Side chain choices for a minibinder against a Flavobacteriia HPt domain

A tyrosine is the landmark of this binding site, set among phenylalanines and methionines on a mostly helical surface that also carries serines, asparagines and aspartates. The target is an HPt domain-containing protein from Flavobacteriia (the sequence may be just one domain of it), and the binder is a 65-residue minibinder. All structures and effects here are computed predictions, and real binding may differ.

Target sequence: MTPNNQIKSNIVDLTFLNENFGQDYDSYSQMIVYFLEQSDEKVQQLKESVQTSDFINIKAAAHFLKSSFNVMGLKSTQSLIEMEHLSIQQSNIEKISELLKEVVIDFDESVVEYKRILSIVTAPK

Starting binder: GKKIEKILKLFRRLLNNPKIPPDDLDFIFGYLIKLIDKEDEDEEEKEEVKKILKEKFEDFKEDLQ

The starting binder leans mainly on its helix 2. From there, Phe27 sits among the target's Met31, Tyr34, Phe35, Phe64, Ser67, Ser68, Val71 and Met72, with binder Asp24, Ile28 and Tyr31 alongside. Helix 1 and the following loop cover target Phe16, Asn20 and Phe21. Both chains have an Asp24, so watch which is meant. Every edit is to the binder, and each mutant is built on the best design so far.

1. When p.Phe27Pro is introduced, the complex is predicted to be far weaker. The ring that fills the hydrophobic centre of the site is gone, and the mutant has no reliable placement on the target. Proline also lacks a backbone NH, so it probably distorts helix 2, which may matter more than the missing ring. Phe27 stays.

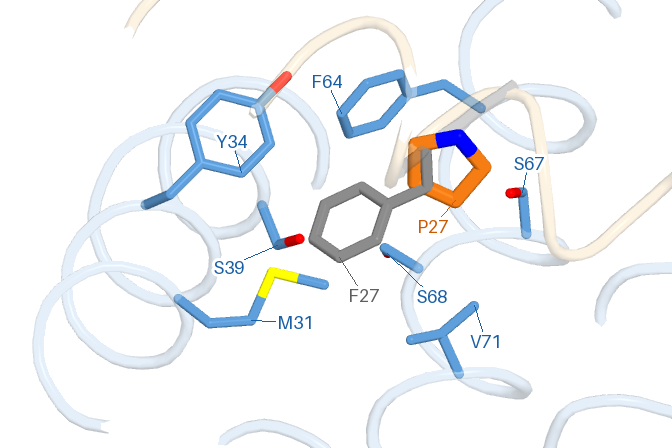
Binder edit p.Phe27Pro is overlaid on the starting pose, with the old side chain gray, the new one orange, and target residues including Met31, Tyr34, Phe64 and Val71 blue. Throughout, dashed lines are the polar contacts of just the one model drawn; the text follows the consensus of the predictions, so the two can differ.

2. The p.Tyr31Arg mutant is expected to bind much less avidly than the starting design. Binder Tyr31, a turn further along helix 2, rests against target Gln30, Met31 and Tyr34 and hydrogen bonds to the backbone of target Ser27. With arginine, no dependable complex emerges. A flexible, charged side chain is presumably a poor substitute for a flat ring on this largely nonpolar patch, and the edit is dropped.

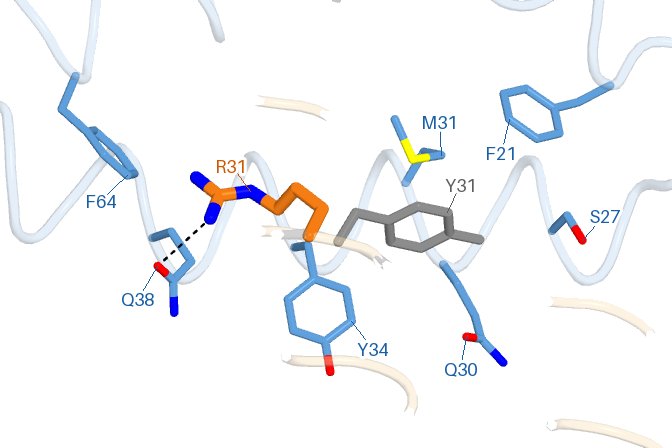
Binder edit p.Tyr31Arg is shown with target residues including Ser27, Gln30, Met31 and Tyr34.

3. According to the structural model, p.Tyr31Phe increases binding. Removing the hydroxyl costs the hydrogen bond to target Ser27, but the ring keeps target Gln30, Met31 and Tyr34 and now also meets Phe21. The salt bridge from binder Lys6 to target Asp24 disappears. Better burial of a fully nonpolar ring seems to outweigh these polar losses. This becomes the best design so far.

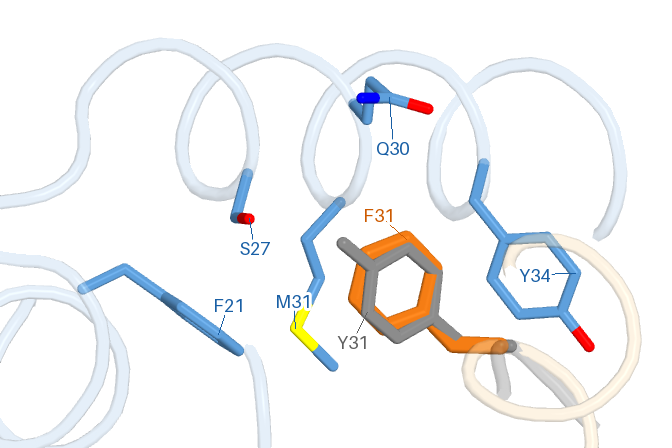
Binder edit p.Tyr31Phe appears beside target Phe21, Ser27, Gln30, Met31 and Tyr34.

4. With p.Ile36Val in place, the modelled complex is weaker. Neither residue at this helix 2 position makes lasting contact with the target, so the interface does not explain the result. Valine is one carbon smaller and might loosen the binder's own packing. Ile36 is retained.

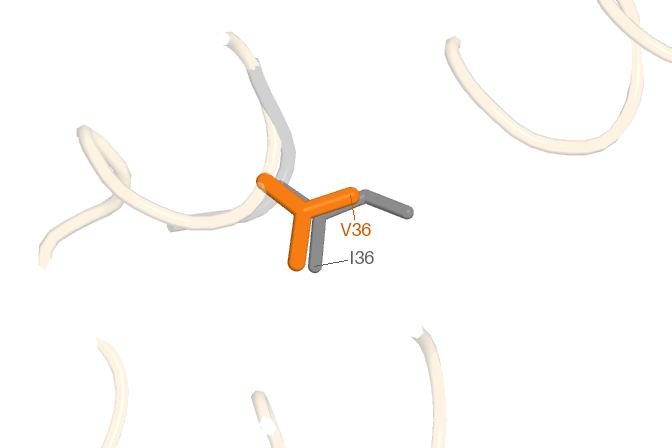
Binder edit p.Ile36Val is shown with no target residue near enough to draw.

5. The p.Ile28Leu mutant is predicted to bind less avidly than the best design so far. In helix 2, Ile28 lies against target Phe16 and Val71, and leucine keeps both while reaching target Met31. Elsewhere, binder Lys6 regains its salt bridge, binder Ile20 meets target Phe16, and binder Arg13 shifts its hydrogen bond from the side chain of target Asn20 to its backbone. Extra contacts need not mean a better fit, and isoleucine's branching may simply suit this spot. The edit is discarded.

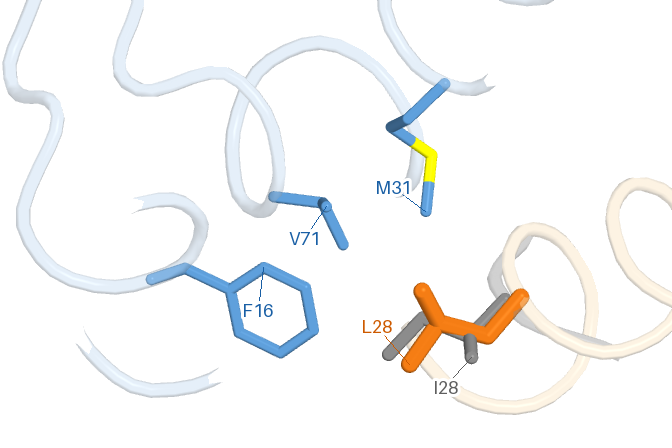
Binder edit p.Ile28Leu is drawn with target Phe16, Met31 and Val71.

6. In the model, p.Phe31Lys sharply decreases binding. The ring's contacts with target Phe21, Gln30, Met31 and Tyr34 give way to a complex that cannot be placed with any certainty. Together with the arginine mutant, this suggests that the patch needs a nonpolar face and tolerates positive charge badly. Phe31 remains.

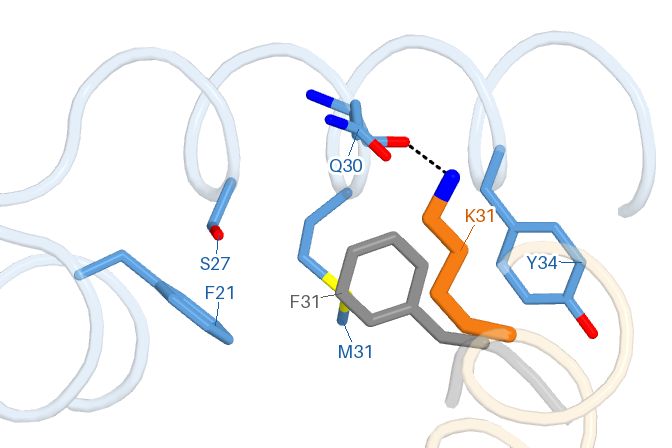
Binder edit p.Phe31Lys is seen with target Phe21, Ser27, Gln30, Met31 and Tyr34.

7. When p.Leu10Gln is introduced, the predicted complex is weaker. Leu10, in helix 1, leans on target Phe21. Glutamine still does, and adds a hydrogen bond to the backbone of target Asn20, while binder Arg13 loses its bond to that asparagine. The binder's Lys6 salt bridge returns, and its Leu14 and Ile20 pick up target Asn20 and Phe16, respectively. These gains apparently do not repay putting a polar amide against an aromatic ring, so Leu10 is kept.

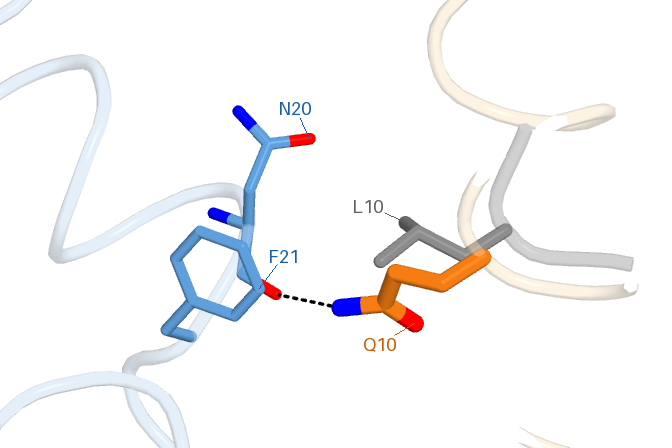
Binder edit p.Leu10Gln is shown next to target Asn20 and Phe21.

8. The p.Phe27Thr mutant is expected to bind about as well as the best design so far. Of the ring's broad set of target partners, threonine keeps only Ser67 and Val71. The neighbours rearrange: binder Phe31 trades target Phe21 and Gln30 for Phe35, binder Leu35 reaches target Phe21, and the backbone of binder Lys34 bonds to target Tyr34, while that of binder Asp23 releases target Ser67. This resettling may compensate for the missing ring. With no clear gain, the edit is not carried forward.

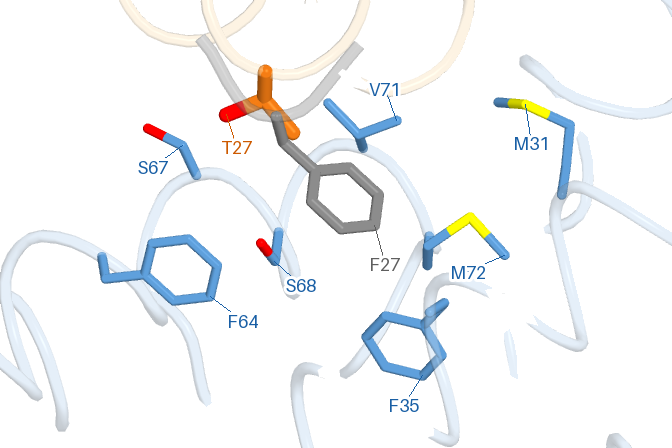
Binder edit p.Phe27Thr appears among target residues including Phe35, Phe64, Ser67 and Val71.

9. According to the structural model, p.Phe27Arg greatly decreases binding. Where phenylalanine nestles against target Met31, Phe35, Phe64 and their neighbours, arginine yields no trustworthy binding arrangement. Since small, neutral threonine is tolerated, the likely problem is burying a long, charged side chain in a hydrophobic pocket. The edit is dropped.

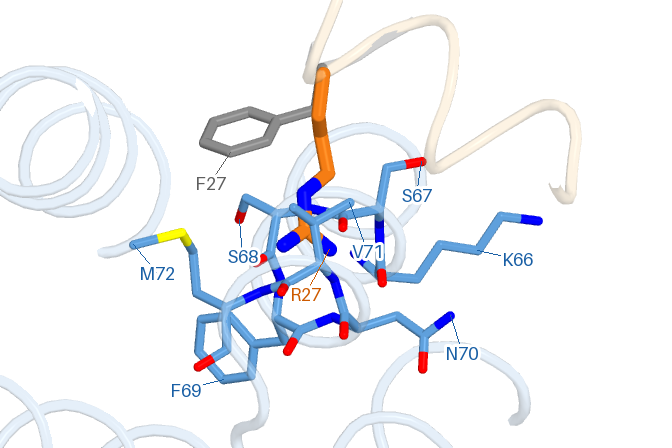
Binder edit p.Phe27Arg is overlaid on the earlier pose, with target residues including Lys66, Ser67, Val71 and Met72.

10. Once p.Ile28Tyr is made, the computed complex is weaker. Tyrosine keeps target Phe16 but exchanges Val71 for Phe21. Binder Leu14 comes off target Phe16 and binder Asp23 loses a salt bridge to target Lys66, although binder Lys6 pairs with target Asp24 again. The larger ring probably cannot sit between Phe16 and Val71 as isoleucine does, and Ile28 stays.

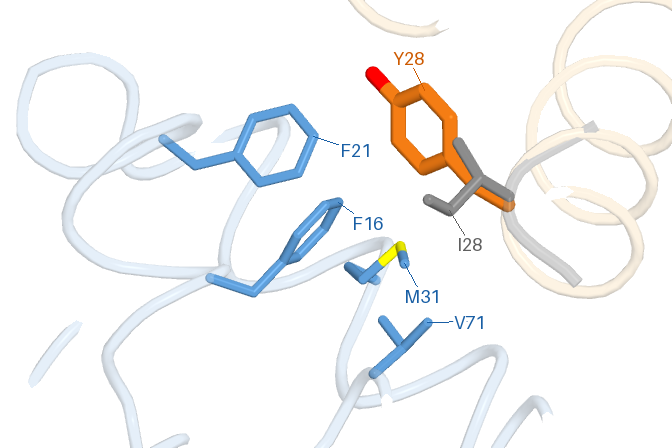
Binder edit p.Ile28Tyr is drawn with target Phe16, Phe21, Met31 and Val71.

11. The p.Val49Ala mutant is predicted to bind far more avidly than the best design so far. Position 49 is in helix 3, and neither side chain has a persistent target contact. The changes appear on helix 2, where binder Asp24 now packs against target Ser67 and hydrogen bonds to it, and binder Leu35 meets target Ser27. A smaller residue may let the binder's helices settle differently, though the contacts do not establish that. The edit is carried forward with p.Tyr31Phe.

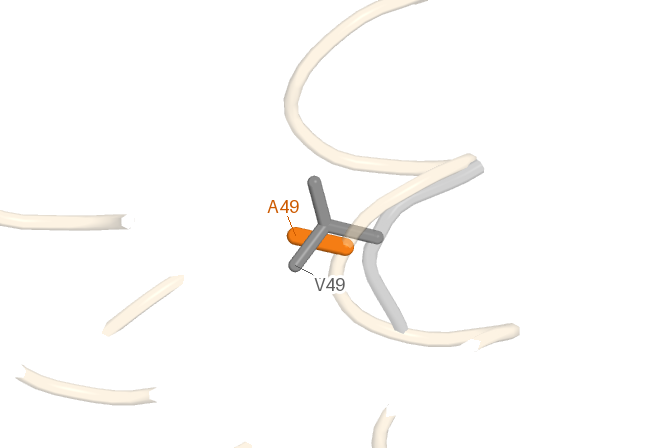
Binder edit p.Val49Ala is shown with the two binders overlaid and no target residue close enough to draw.

12. When p.Pro21Gln is introduced, the modelled complex is much weaker. Pro21, in the loop before helix 2, only grazes target Asn70, and glutamine holds no stable contact. The backbone of binder Phe27 gains a bond to target Ser67, but the contacts that arrive with p.Val49Ala vanish. Proline's rigidity plausibly positions the start of helix 2, and it is retained.

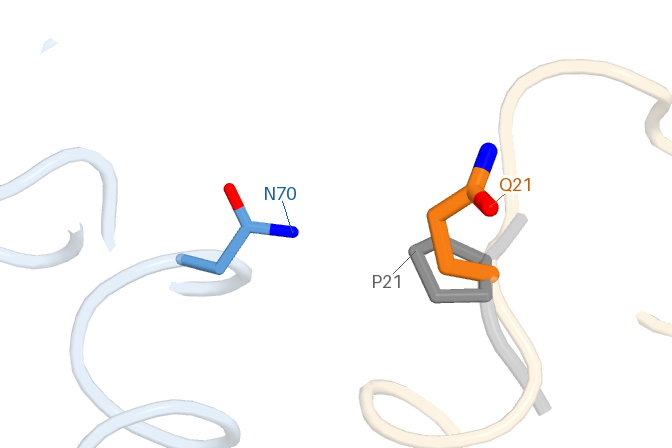
Binder edit p.Pro21Gln is shown near target Asn70.

13. The p.Asp24Phe mutant is expected to bind far less avidly than the best design so far. Binder Asp24, early in helix 2, hydrogen bonds to target Ser67 and Asn70 and also rests on Val71. Phenylalanine touches target Phe16, Asn70 and Val71, but its ring cannot make those bonds. Added hydrophobic surface seems a poor trade at this polar edge, so the edit is discarded.

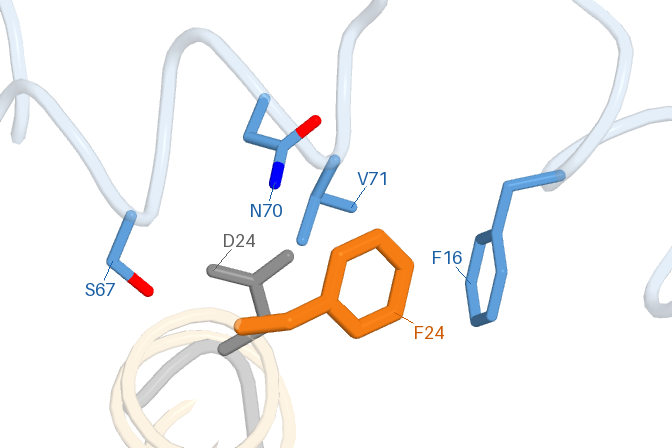
Binder edit p.Asp24Phe appears with target Phe16, Ser67, Asn70 and Val71.

14. In the structural model, p.Asp24Asn strongly decreases binding. Asparagine keeps the bond to target Asn70 and the contact with Val71, but lets go of Ser67, which bonds to the backbone of binder Phe27 instead. Binder Leu35 also leaves target Ser27. Because the two side chains are almost the same size, this points to the carboxylate itself, with its charge and paired acceptor oxygens. The aspartate stays.

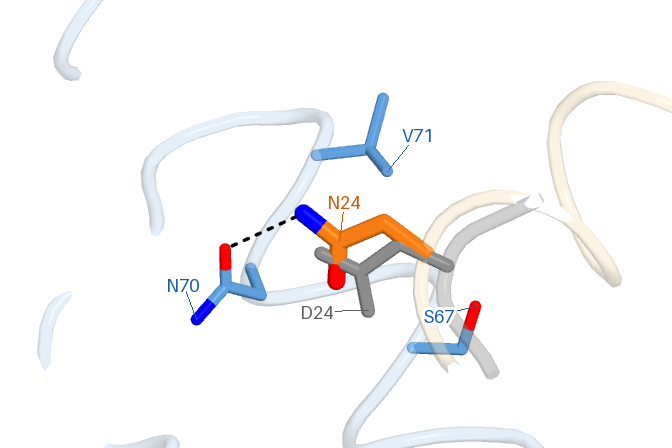
Binder edit p.Asp24Asn is drawn beside target Ser67, Asn70 and Val71.

15. With p.Phe27Tyr, the complex is predicted to be tighter. The ring keeps target Tyr34, Phe64, Ser68 and Val71, gives up Met31, Phe35 and Met72, and gains Ser67. The hydroxyl may favor the pocket's more polar, serine-lined side, but no new hydrogen bond appears, so the explanation is tentative. This is now the best design so far.

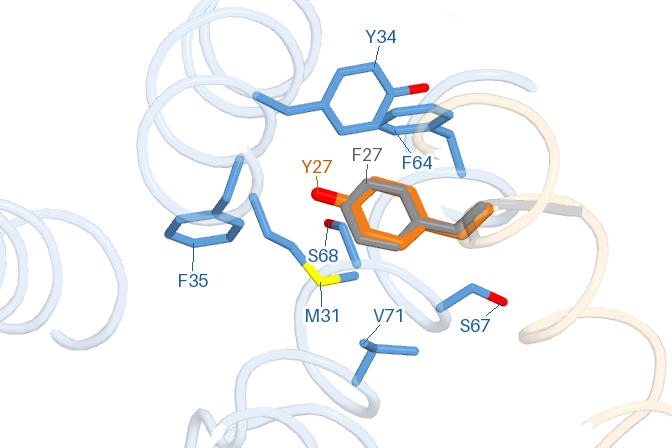
Binder edit p.Phe27Tyr is seen among target residues including Tyr34, Phe64, Ser67, Ser68 and Val71.

16. The p.Ile28Arg mutant is predicted to bind much less avidly than the best design so far. Arginine retains target Phe16 but loses Val71. Binder Lys3, in helix 1, also loses the salt bridges it now makes to target Asp24 and Asp26, along with its hydrogen bond to Ser27. New contacts from binder Arg13, Leu14 and Tyr27 to target Asn20, Phe21 and Met31, respectively, do not compensate. Arginine likely adds a buried charge to the shape mismatch suspected for leucine and tyrosine. Ile28 is kept.

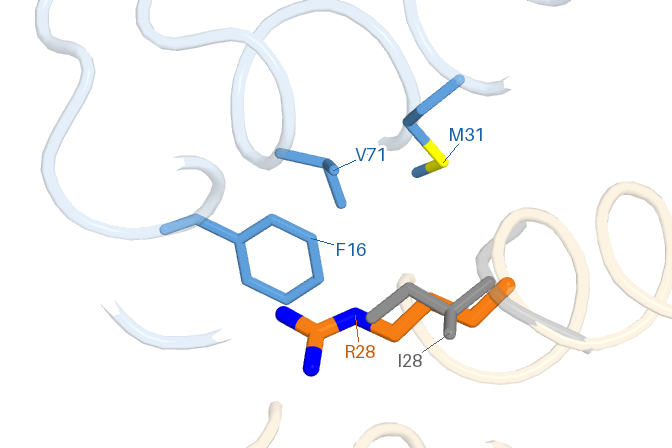
Binder edit p.Ile28Arg is shown with target Phe16, Met31 and Val71.

17. According to the model, p.Asp24Lys decreases binding by a wide margin. Lysine lies along target Phe16, Asn70 and Val71 without aspartate's hydrogen bonds to Ser67 and Asn70. Binder Lys3 again loses its partners, while binder Lys6 pairs with target Asp26 and binder Arg13 and Leu14 add contacts to target Asn20. As with phenylalanine and asparagine, the missing carboxylate is the probable cause. The edit is dropped.

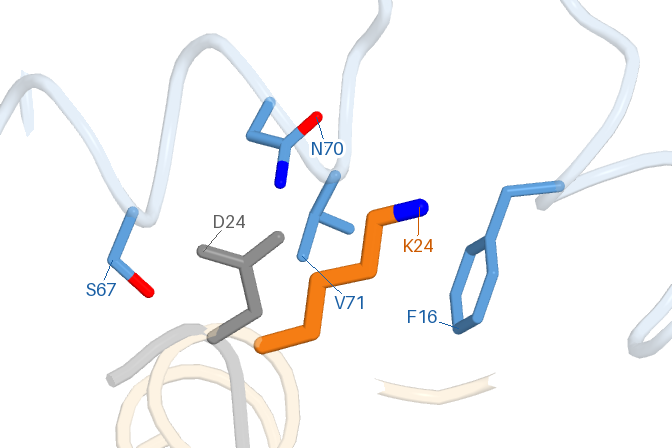
Binder edit p.Asp24Lys appears beside target Phe16, Ser67, Asn70 and Val71.

The best design overall combines p.Tyr31Phe, p.Val49Ala and p.Phe27Tyr. Its interface is confidently modelled, and it is predicted to bind far better than the starting design.

Final binder: GKKIEKILKLFRRLLNNPKIPPDDLDYIFGFLIKLIDKEDEDEEEKEEAKKILKEKFEDFKEDLQ

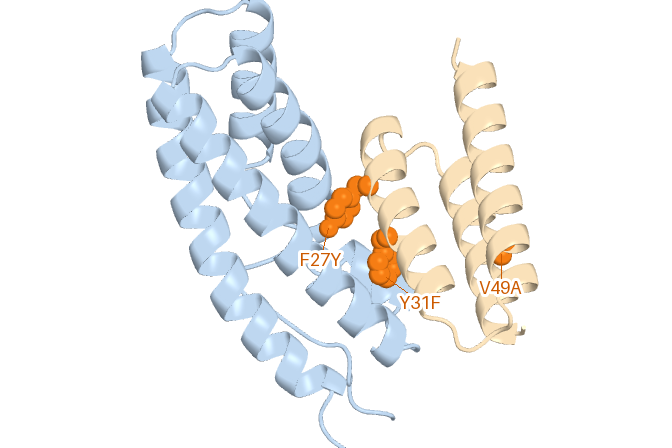
The whole final complex is shown with the target pale blue, the binder pale orange, and the side chains changed by p.Phe27Tyr, p.Tyr31Phe and p.Val49Ala as orange spheres.

So what does this target want? The predictions favor an uncharged centre on binder helix 2. Tyrosine does best at position 27, against target Tyr34, Phe64 and Val71, although threonine matching phenylalanine suggests a ring is not essential. Position 28 prefers isoleucine between target Phe16 and Val71, and position 31 prefers phenylalanine against target Phe21, Met31 and Tyr34. On helix 1, leucine at position 10 suits target Phe21 better than glutamine does.

At the rim, the predictions favor aspartate at binder position 24, bonded to target Ser67 and Asn70. The final model also pairs binder Asp23 with target Lys66, and binder Lys3 with target Asp24 and Asp26, though no mutant tests these directly. In supporting roles, the binder does best with Pro21, Ile36 and the small Ala49. The changes to avoid, as modelled, are positive charge at binder positions 27, 28 or 31, proline at 27, leucine or tyrosine at 28, and loss of the carboxylate at 24.